# Designing a minibinder against a CARD domain-containing protein

The target is a CARD domain-containing protein from Theria.

Target sequence: MADNILRAKRKQFINSVGEGTINGLLDELLEKKVLNQEEMERIKLVNDTVMDKARDLCDSVTRKGPQASQILLTYICNEDVYLAGVLQLS

Starting binder sequence: MDELIKELVEILRKYNPGMSEEEARKIIEKMIEEEGEEHREDMKEFLEDAKKDPVVRHLLIIFMEQFAA

Folding the sequences together gives this model.
């Protein structure tokens, strides 16, 4: 399932994602109710670096399971072609 | 044949035209065995989403091809 894909791509995601895509992912995951407001705010405000935000986001979504992971990966494929290429999703 | 397996074989073969039905079936049966029967409903949901969204279909193909070793 998609959580297995995301788990396999964890390192590449953390090392390659930009802050713009993290903010876009947080908005999408909130809209799709994968994250609640408190989780989104924690990821955005408690983490000091882009890489720490990416790690927290990736691990949080992976723990929520295959459907949550599918939404994240689908967003990347649609909205960040460069990152999708780095993750070998295209 | 199991309807889930039949549909997944069709998708895998469509994106791998040189692959025989038997080869595709072995990959899908290995995948289902490794994921476990308790995740069968999650796989059905993944398949149904893949029918509606070509991006999800591409993710499904990537996932299935992990078992082609």
């Amino acid at each position: 399932m998609a959580d297995n894909i995301l788990r396999a791509k964890r390192k590449q995601f953390i090392n390659s994602v930009g802050e713009g895509t993290i903010n876009g992912l947080l908005d999408e995951l909130l809209e799709k109710k994968v994250l609640n407001q408190e989780e989104m705010e924690r990821i955005k405000l408690v983490n000091d670096t882009v890489m720490d935000k990416a790690r927290d986001l990736c691990d949080s979504v992976t723990r929520k399971g295959p459907q949550a992971s599918q939404i994240l990966l689908t967003y990347i494929c649609n909205e960040d072609v460069y990152l999708a290429g780095v993750l070998q999703l295209s | 044949m199991d309807e889930l397996i039949k549909e997944l074989v069709e998708i895998l073969r469509k994106y791998n035209p040189g692959m025989s039905e038997e080869e595709a079936r072995k990959i899908i049966e290995k995948m289902i065995e490794e994921e476990g029967e308790e995740h069968r409903e999650d796989m059905k949901e993944f398949l149904e989403d893949a029918k509606k969204d070509p991006v999800v279909r591409h993710l499904l193909i990537i996932f299935m091809e992990q078992f082609a070793a």

Every structure and every change in binding described here comes from prediction, and none has been measured.

1. What happens when the starting binder takes the mutations E35D/D42N? The variant ranks far lower, so the start remains the working design. Binder E35, in helix 2, hydrogen-bonds to target N4, whereas D35 only grazes N4 and target M1. In helix 3, N42 keeps the contact that D42 has with M1 and adds target P66, while binder I62 gains target I5. Aspartate is one carbon shorter than glutamate and may be unable to reach its partner, though the charge lost at 42 could also matter.

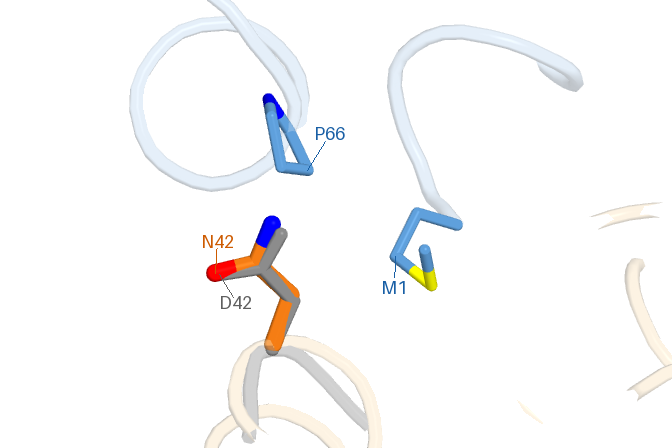
Binder mutation D42N beside target M1 and P66, with the old side chain in gray, the new one in orange and target residues in blue. Dashes in these pictures mark polar contacts in a single prediction; a bond that most other predictions lack is treated as absent in the text.

2. How does the binder fare with E45Y/V55L? Predicted affinity falls sharply. In the working design, E45 in helix 3 hydrogen-bonds to target Q67, and V55 in helix 4 rests against target T74 and C77. The variant cannot be placed on the target with confidence. Both new side chains are larger, so crowding is plausible, but neither mutation can be singled out.

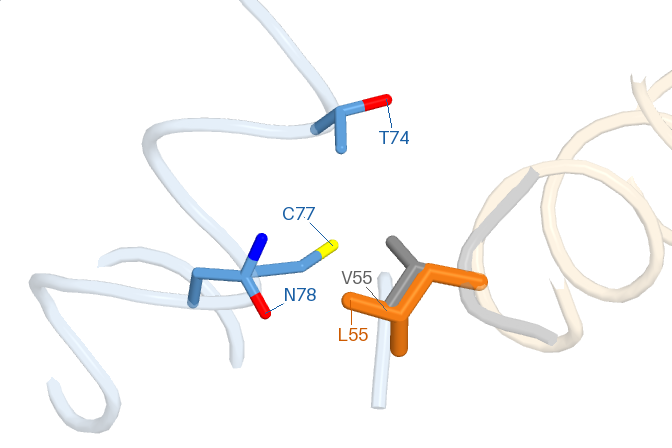
Binder mutation V55L with target T74, C77 and N78.

3. What is the effect of H39S/D49E? This pair is far inferior by the score. Binder H39, in the loop before helix 3, lies against target M1, which the small serine hardly reaches. Binder D49, in helix 3, hydrogen-bonds to target Q70, but E49 merely brushes it. Since glutamate keeps the charge, that bond seems to depend on side-chain length. Either weakened contact could contribute to the result.

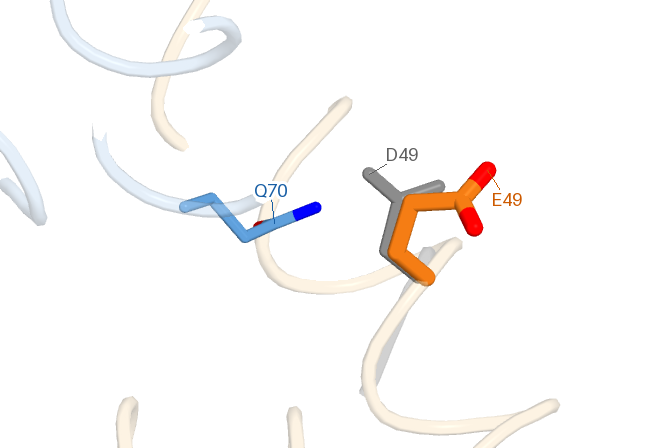
Binder mutation D49E with target Q70.

4. What does H39M do on its own? It ranks lower than the working design. Methionine in the binder's loop still sits against target M1, as histidine does, so the contacts do not explain the drop. Histidine's flat, polar ring may suit the loop better than a flexible, nonpolar chain.

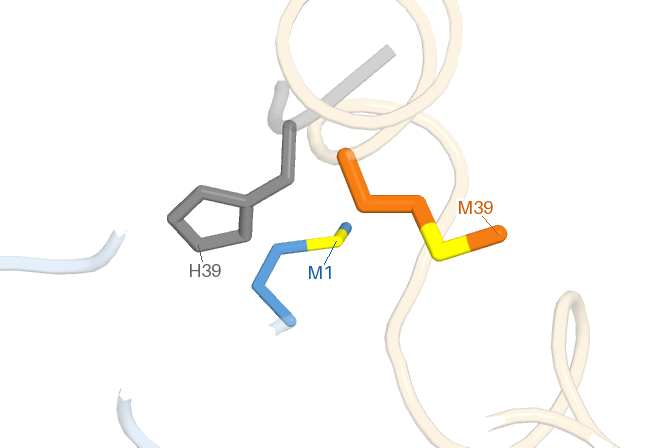
Binder mutation H39M with target M1.

5. How does M43K, in the binder's helix 3, compare? It is predicted to be severely damaging. Binder M43 meets target M1 in a contact between two nonpolar side chains, and with lysine no reliable binding arrangement emerges. Lysine is similarly long and flexible, so the likely problem is a charge placed in greasy surroundings.

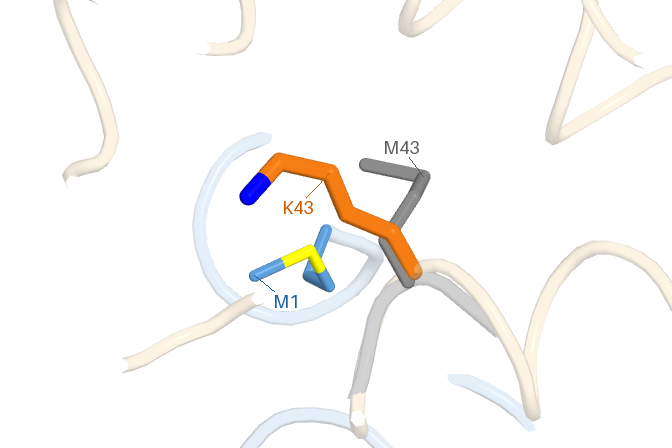
Binder mutation M43K, overlaid on the working design's pose, with target M1.

6. What if H39M is combined with V56S? The H39M/V56S variant ranks far lower, and its position on the target is uncertain. In the working design, H39 touches target M1 and V56, in helix 4, leans on target Q70. H39M alone costs less, which suggests that V56S adds to the damage. A small, polar serine probably cannot replace valine's branched, nonpolar surface.

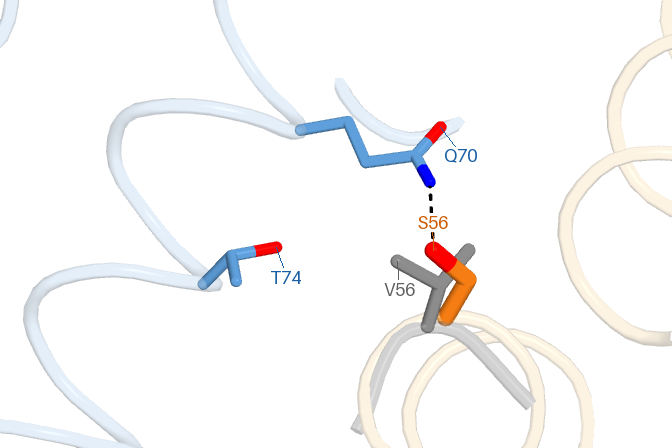
Binder mutation V56S with target Q70 and T74.

7. Where does E35S/D42L stand? By the score it is greatly inferior. The mutations replace the binder's hydrogen-bond partner for target N4 and an acidic neighbor of target M1, and no dependable complex is predicted. Serine is probably too short to do the job of E35, while leucine removes both charge and polarity at 42. Their effects cannot be separated here.

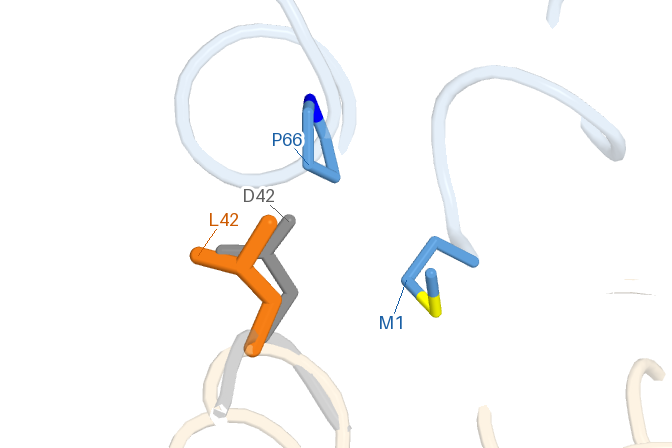
Binder mutation D42L, overlaid on the working design's pose, with target M1 and P66.

8. What follows from D42E alone? It is predicted to be tolerated, ranking about level with the working design, and is not carried forward. Binder E42 lies against target M1 just as D42 does. This position evidently has room for an extra carbon when the acidic group is kept.

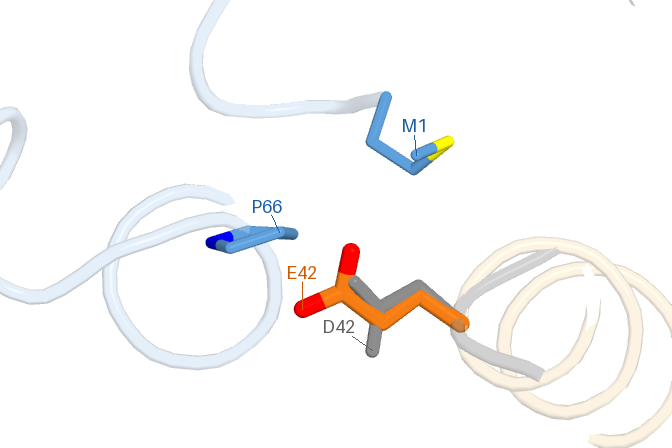
Binder mutation D42E with target M1 and P66.

9. How does the binder respond to L59P? Predicted affinity falls steeply. Binder L59, in helix 4, makes a hydrophobic contact with target L73, and the variant has no trustworthy placement. Proline has less nonpolar reach and lacks the backbone NH used in helical hydrogen bonds, so it may both remove the contact and distort the helix.

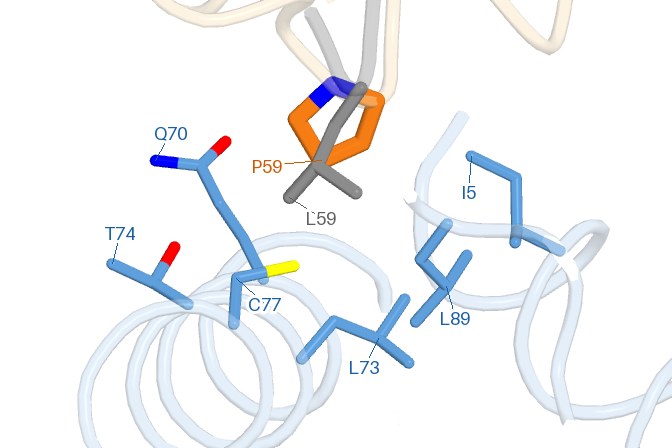
Binder mutation L59P, overlaid on the working design's pose, with target residues including I5, L73 and L89.

10. What comes of E45A/F63W? The variant is inferior by the score. Alanine at binder position 45 cannot keep the hydrogen bond to target Q67. In helix 4, F63 nestles against target M1, N4 and I5, while the bulkier W63 retains only M1 and I5. Elsewhere, binder D42 gains target P66, and binder E35 comes close to the like-charged target D3. Lost contacts and repulsion may each play a part.

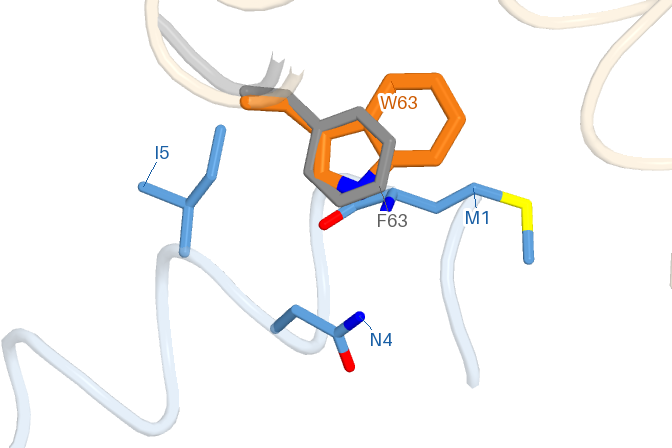
Binder mutation F63W with target M1, N4 and I5.

11. What about Q66P/A69N, near the binder's C terminus? This variant ranks higher and becomes the working design. Binder Q66, late in helix 4, only skims target I5, and its proline replacement has no lasting contact. Neither alanine nor asparagine in the tail at 69 engages the target. The gains appear elsewhere, as binder D42 meets target P66 and binder I62 meets target I5. A changed helix end might let the binder settle differently, but both contacts also appear with E35D/D42N, so they do not guarantee a better rank.

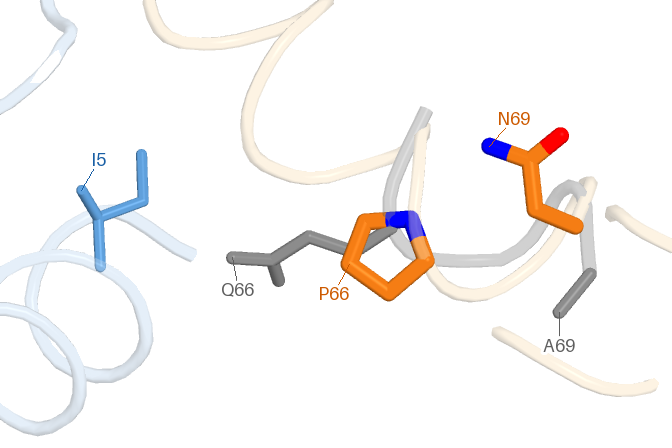
Binder mutations Q66P/A69N with target I5.

12. With Q66P/A69N in place, what does D42Y/V56Y do? It is predicted to be highly damaging. In the working design, D42 lies against target M1 and P66, and V56 against target Q70. The variant yields no convincing bound structure. Two large aromatic rings may overfill spaces that suit compact side chains, and the charge at 42 is lost as well.

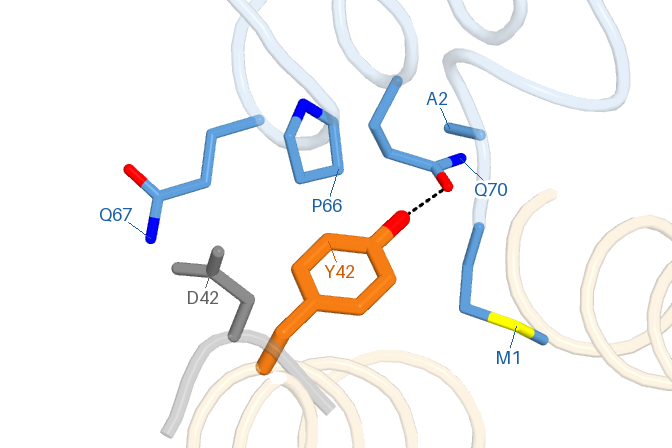
Binder mutation D42Y with target M1, A2, P66, Q67 and Q70.

13. How does M43D/V56L turn out? It ranks far below the working design. Binder D43 still touches target M1, and L56 still touches target Q70, but the surrounding interface changes. Binder D49 loses its hydrogen bond to Q70, and H39 leaves M1. Binder E35 gives up target N4 to lie against M1 and bond to its backbone, close to the negative charge of target D3. Charge at 43, extra bulk at 56, or both may push the binder out of register.

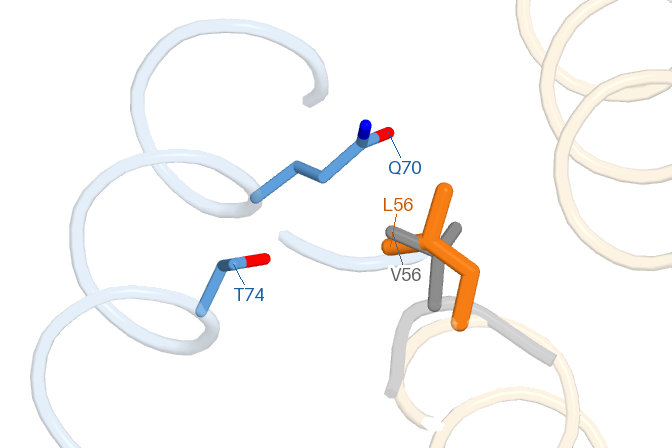
Binder mutation V56L with target Q70 and T74.

14. What is the result of D42Q/F46V, both in the binder's helix 3? There is a large fall in predicted affinity, and the way the variant would dock is unclear. Binder D42 and F46 both flank target M1, with D42 also reaching target P66. Valine offers much less surface than a phenyl ring, and glutamine resembles the tolerated glutamate without its charge. Either change could be responsible.

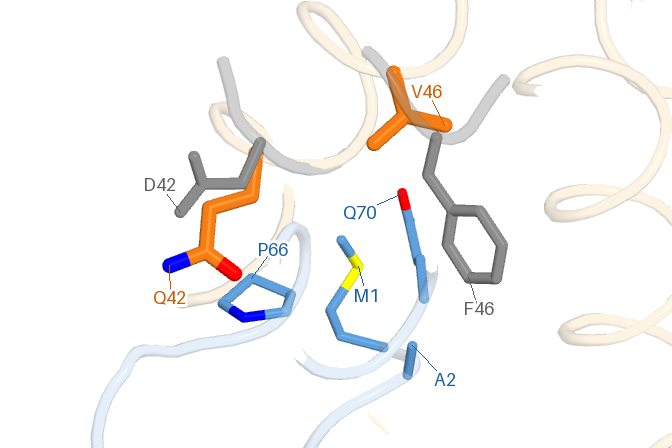
Binder mutations D42Q/F46V with target M1, A2, P66 and Q70.

15. Where does E35L/D49H leave the binder? It is far inferior by the score, with no well-defined position on the target. Binder E35 and D49 supply the hydrogen bonds to target N4 and Q70, respectively. Leucine's side chain cannot form such a bond, and histidine differs from aspartate in shape and charge, so both links are plausibly disrupted.

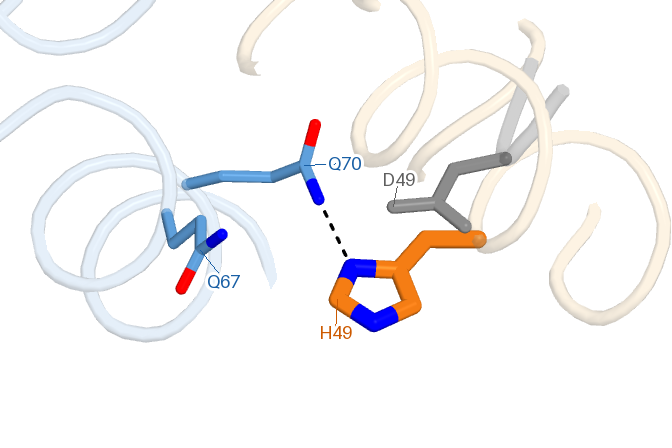
Binder mutation D49H with target Q67 and Q70.

16. What happens with V56L/F63M in the binder's helix 4? The pair is predicted to be very damaging. In the working design, V56 contacts target Q70 and F63 covers target M1, N4 and I5, but the variant's contacts cannot be assigned reliably. Both replacements remain hydrophobic, which suggests that shape matters at one or both sites. V56L appears in two variants that rank far lower, though never alone.

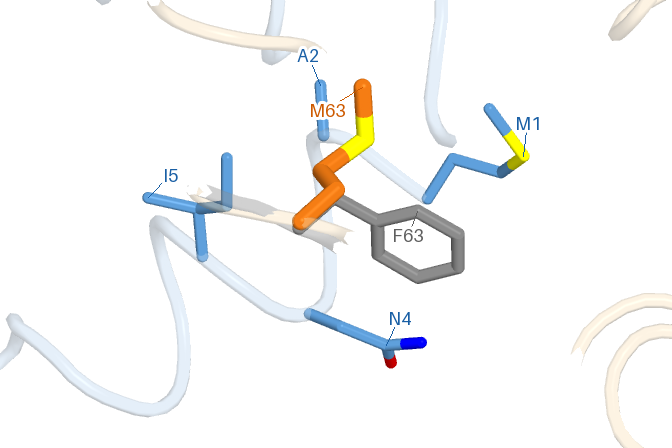
Binder mutation F63M with target M1, A2, N4 and I5.

17. How does the single mutation H58N compare? Predicted affinity rises, and H58N joins Q66P/A69N in the working design. Binder H58, in helix 4, hydrogen-bonds to the backbone of target L89 and rests on target S90. Asparagine keeps the bond and drops the S90 contact. Its smaller amide may fit more easily beside the end of the target chain.

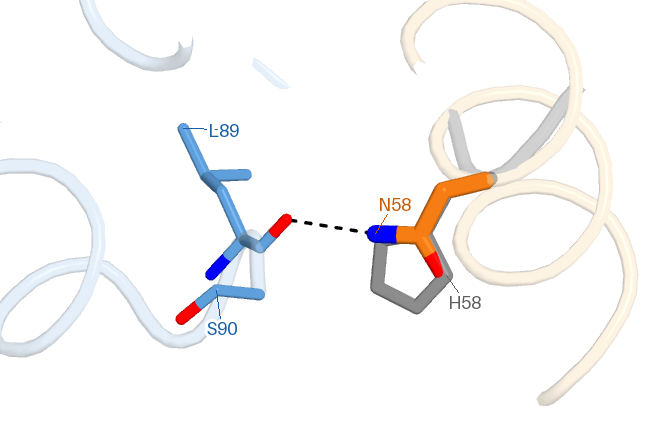
Binder mutation H58N with target L89 and S90.

18. What does M31A/M64L bring? The variant is superior by the score, and both mutations are kept. Neither binder position, 31 in helix 2 or 64 in helix 4, makes a steady contact with the target before or after. Binder N58 even loses its hydrogen bond to the backbone of target L89, so the contacts do not account for the gain. Altered packing among the binder's own helices is one possibility.

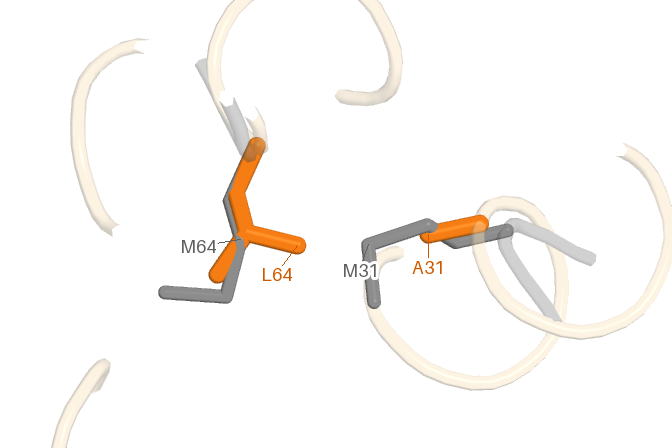
Binder mutations M31A/M64L, with no target residue near enough to be drawn.

The best design overall carries M31A/H58N/M64L/Q66P/A69N. It ranks far higher than the start, and its interface is predicted with confidence.

Final binder sequence: MDELIKELVEILRKYNPGMSEEEARKIIEKAIEEEGEEHREDMKEFLEDAKKDPVVRNLLIIFLEPFAN

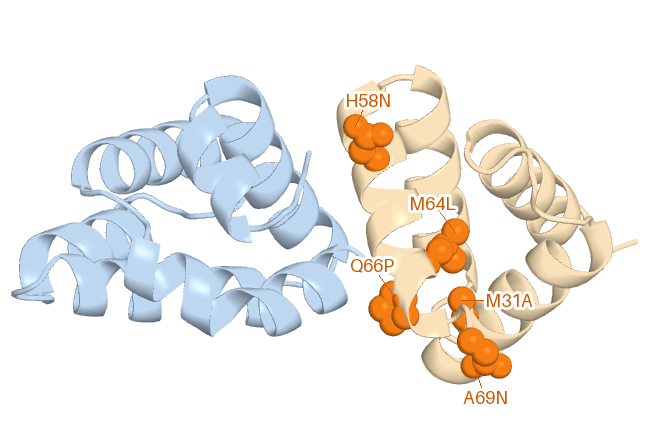
The whole final complex, with the target in pale blue, the binder in pale orange and side chains that differ from the start as orange spheres.

The predictions favor a binder that surrounds target M1, using E35, H39, D42, M43, F46 and F63. Within this group, histidine is preferred to methionine at 39, methionine is preferred to a charged residue at 43, and either acidic residue serves at 42. Phenylalanine looks worth keeping at 46 and 63, although both are changed only in pairs. Helix 4 extends the nonpolar surface, with V55 on target T74 and C77, a compact V56 on target Q70, L59 on target I5 and L73, and I62 on target I5 and L89.

The favored designs also keep acidic side chains that hydrogen-bond to target amides: binder E35 to N4, E45 to Q67 and D49 to Q70. Every variant that alters one of these ranks lower, even when the charge is kept, though each also carries a second mutation.

The predictions argue against charge at binder position 43 and proline at 59 and, less directly, against resizing V56 or removing the acid at 42. They favor leaving the central contacts intact and adjusting what lies around them, with a small polar asparagine at 58 and the paired changes at 31 and 64 and at 66 and 69, where the new side chains make no steady contact with the target.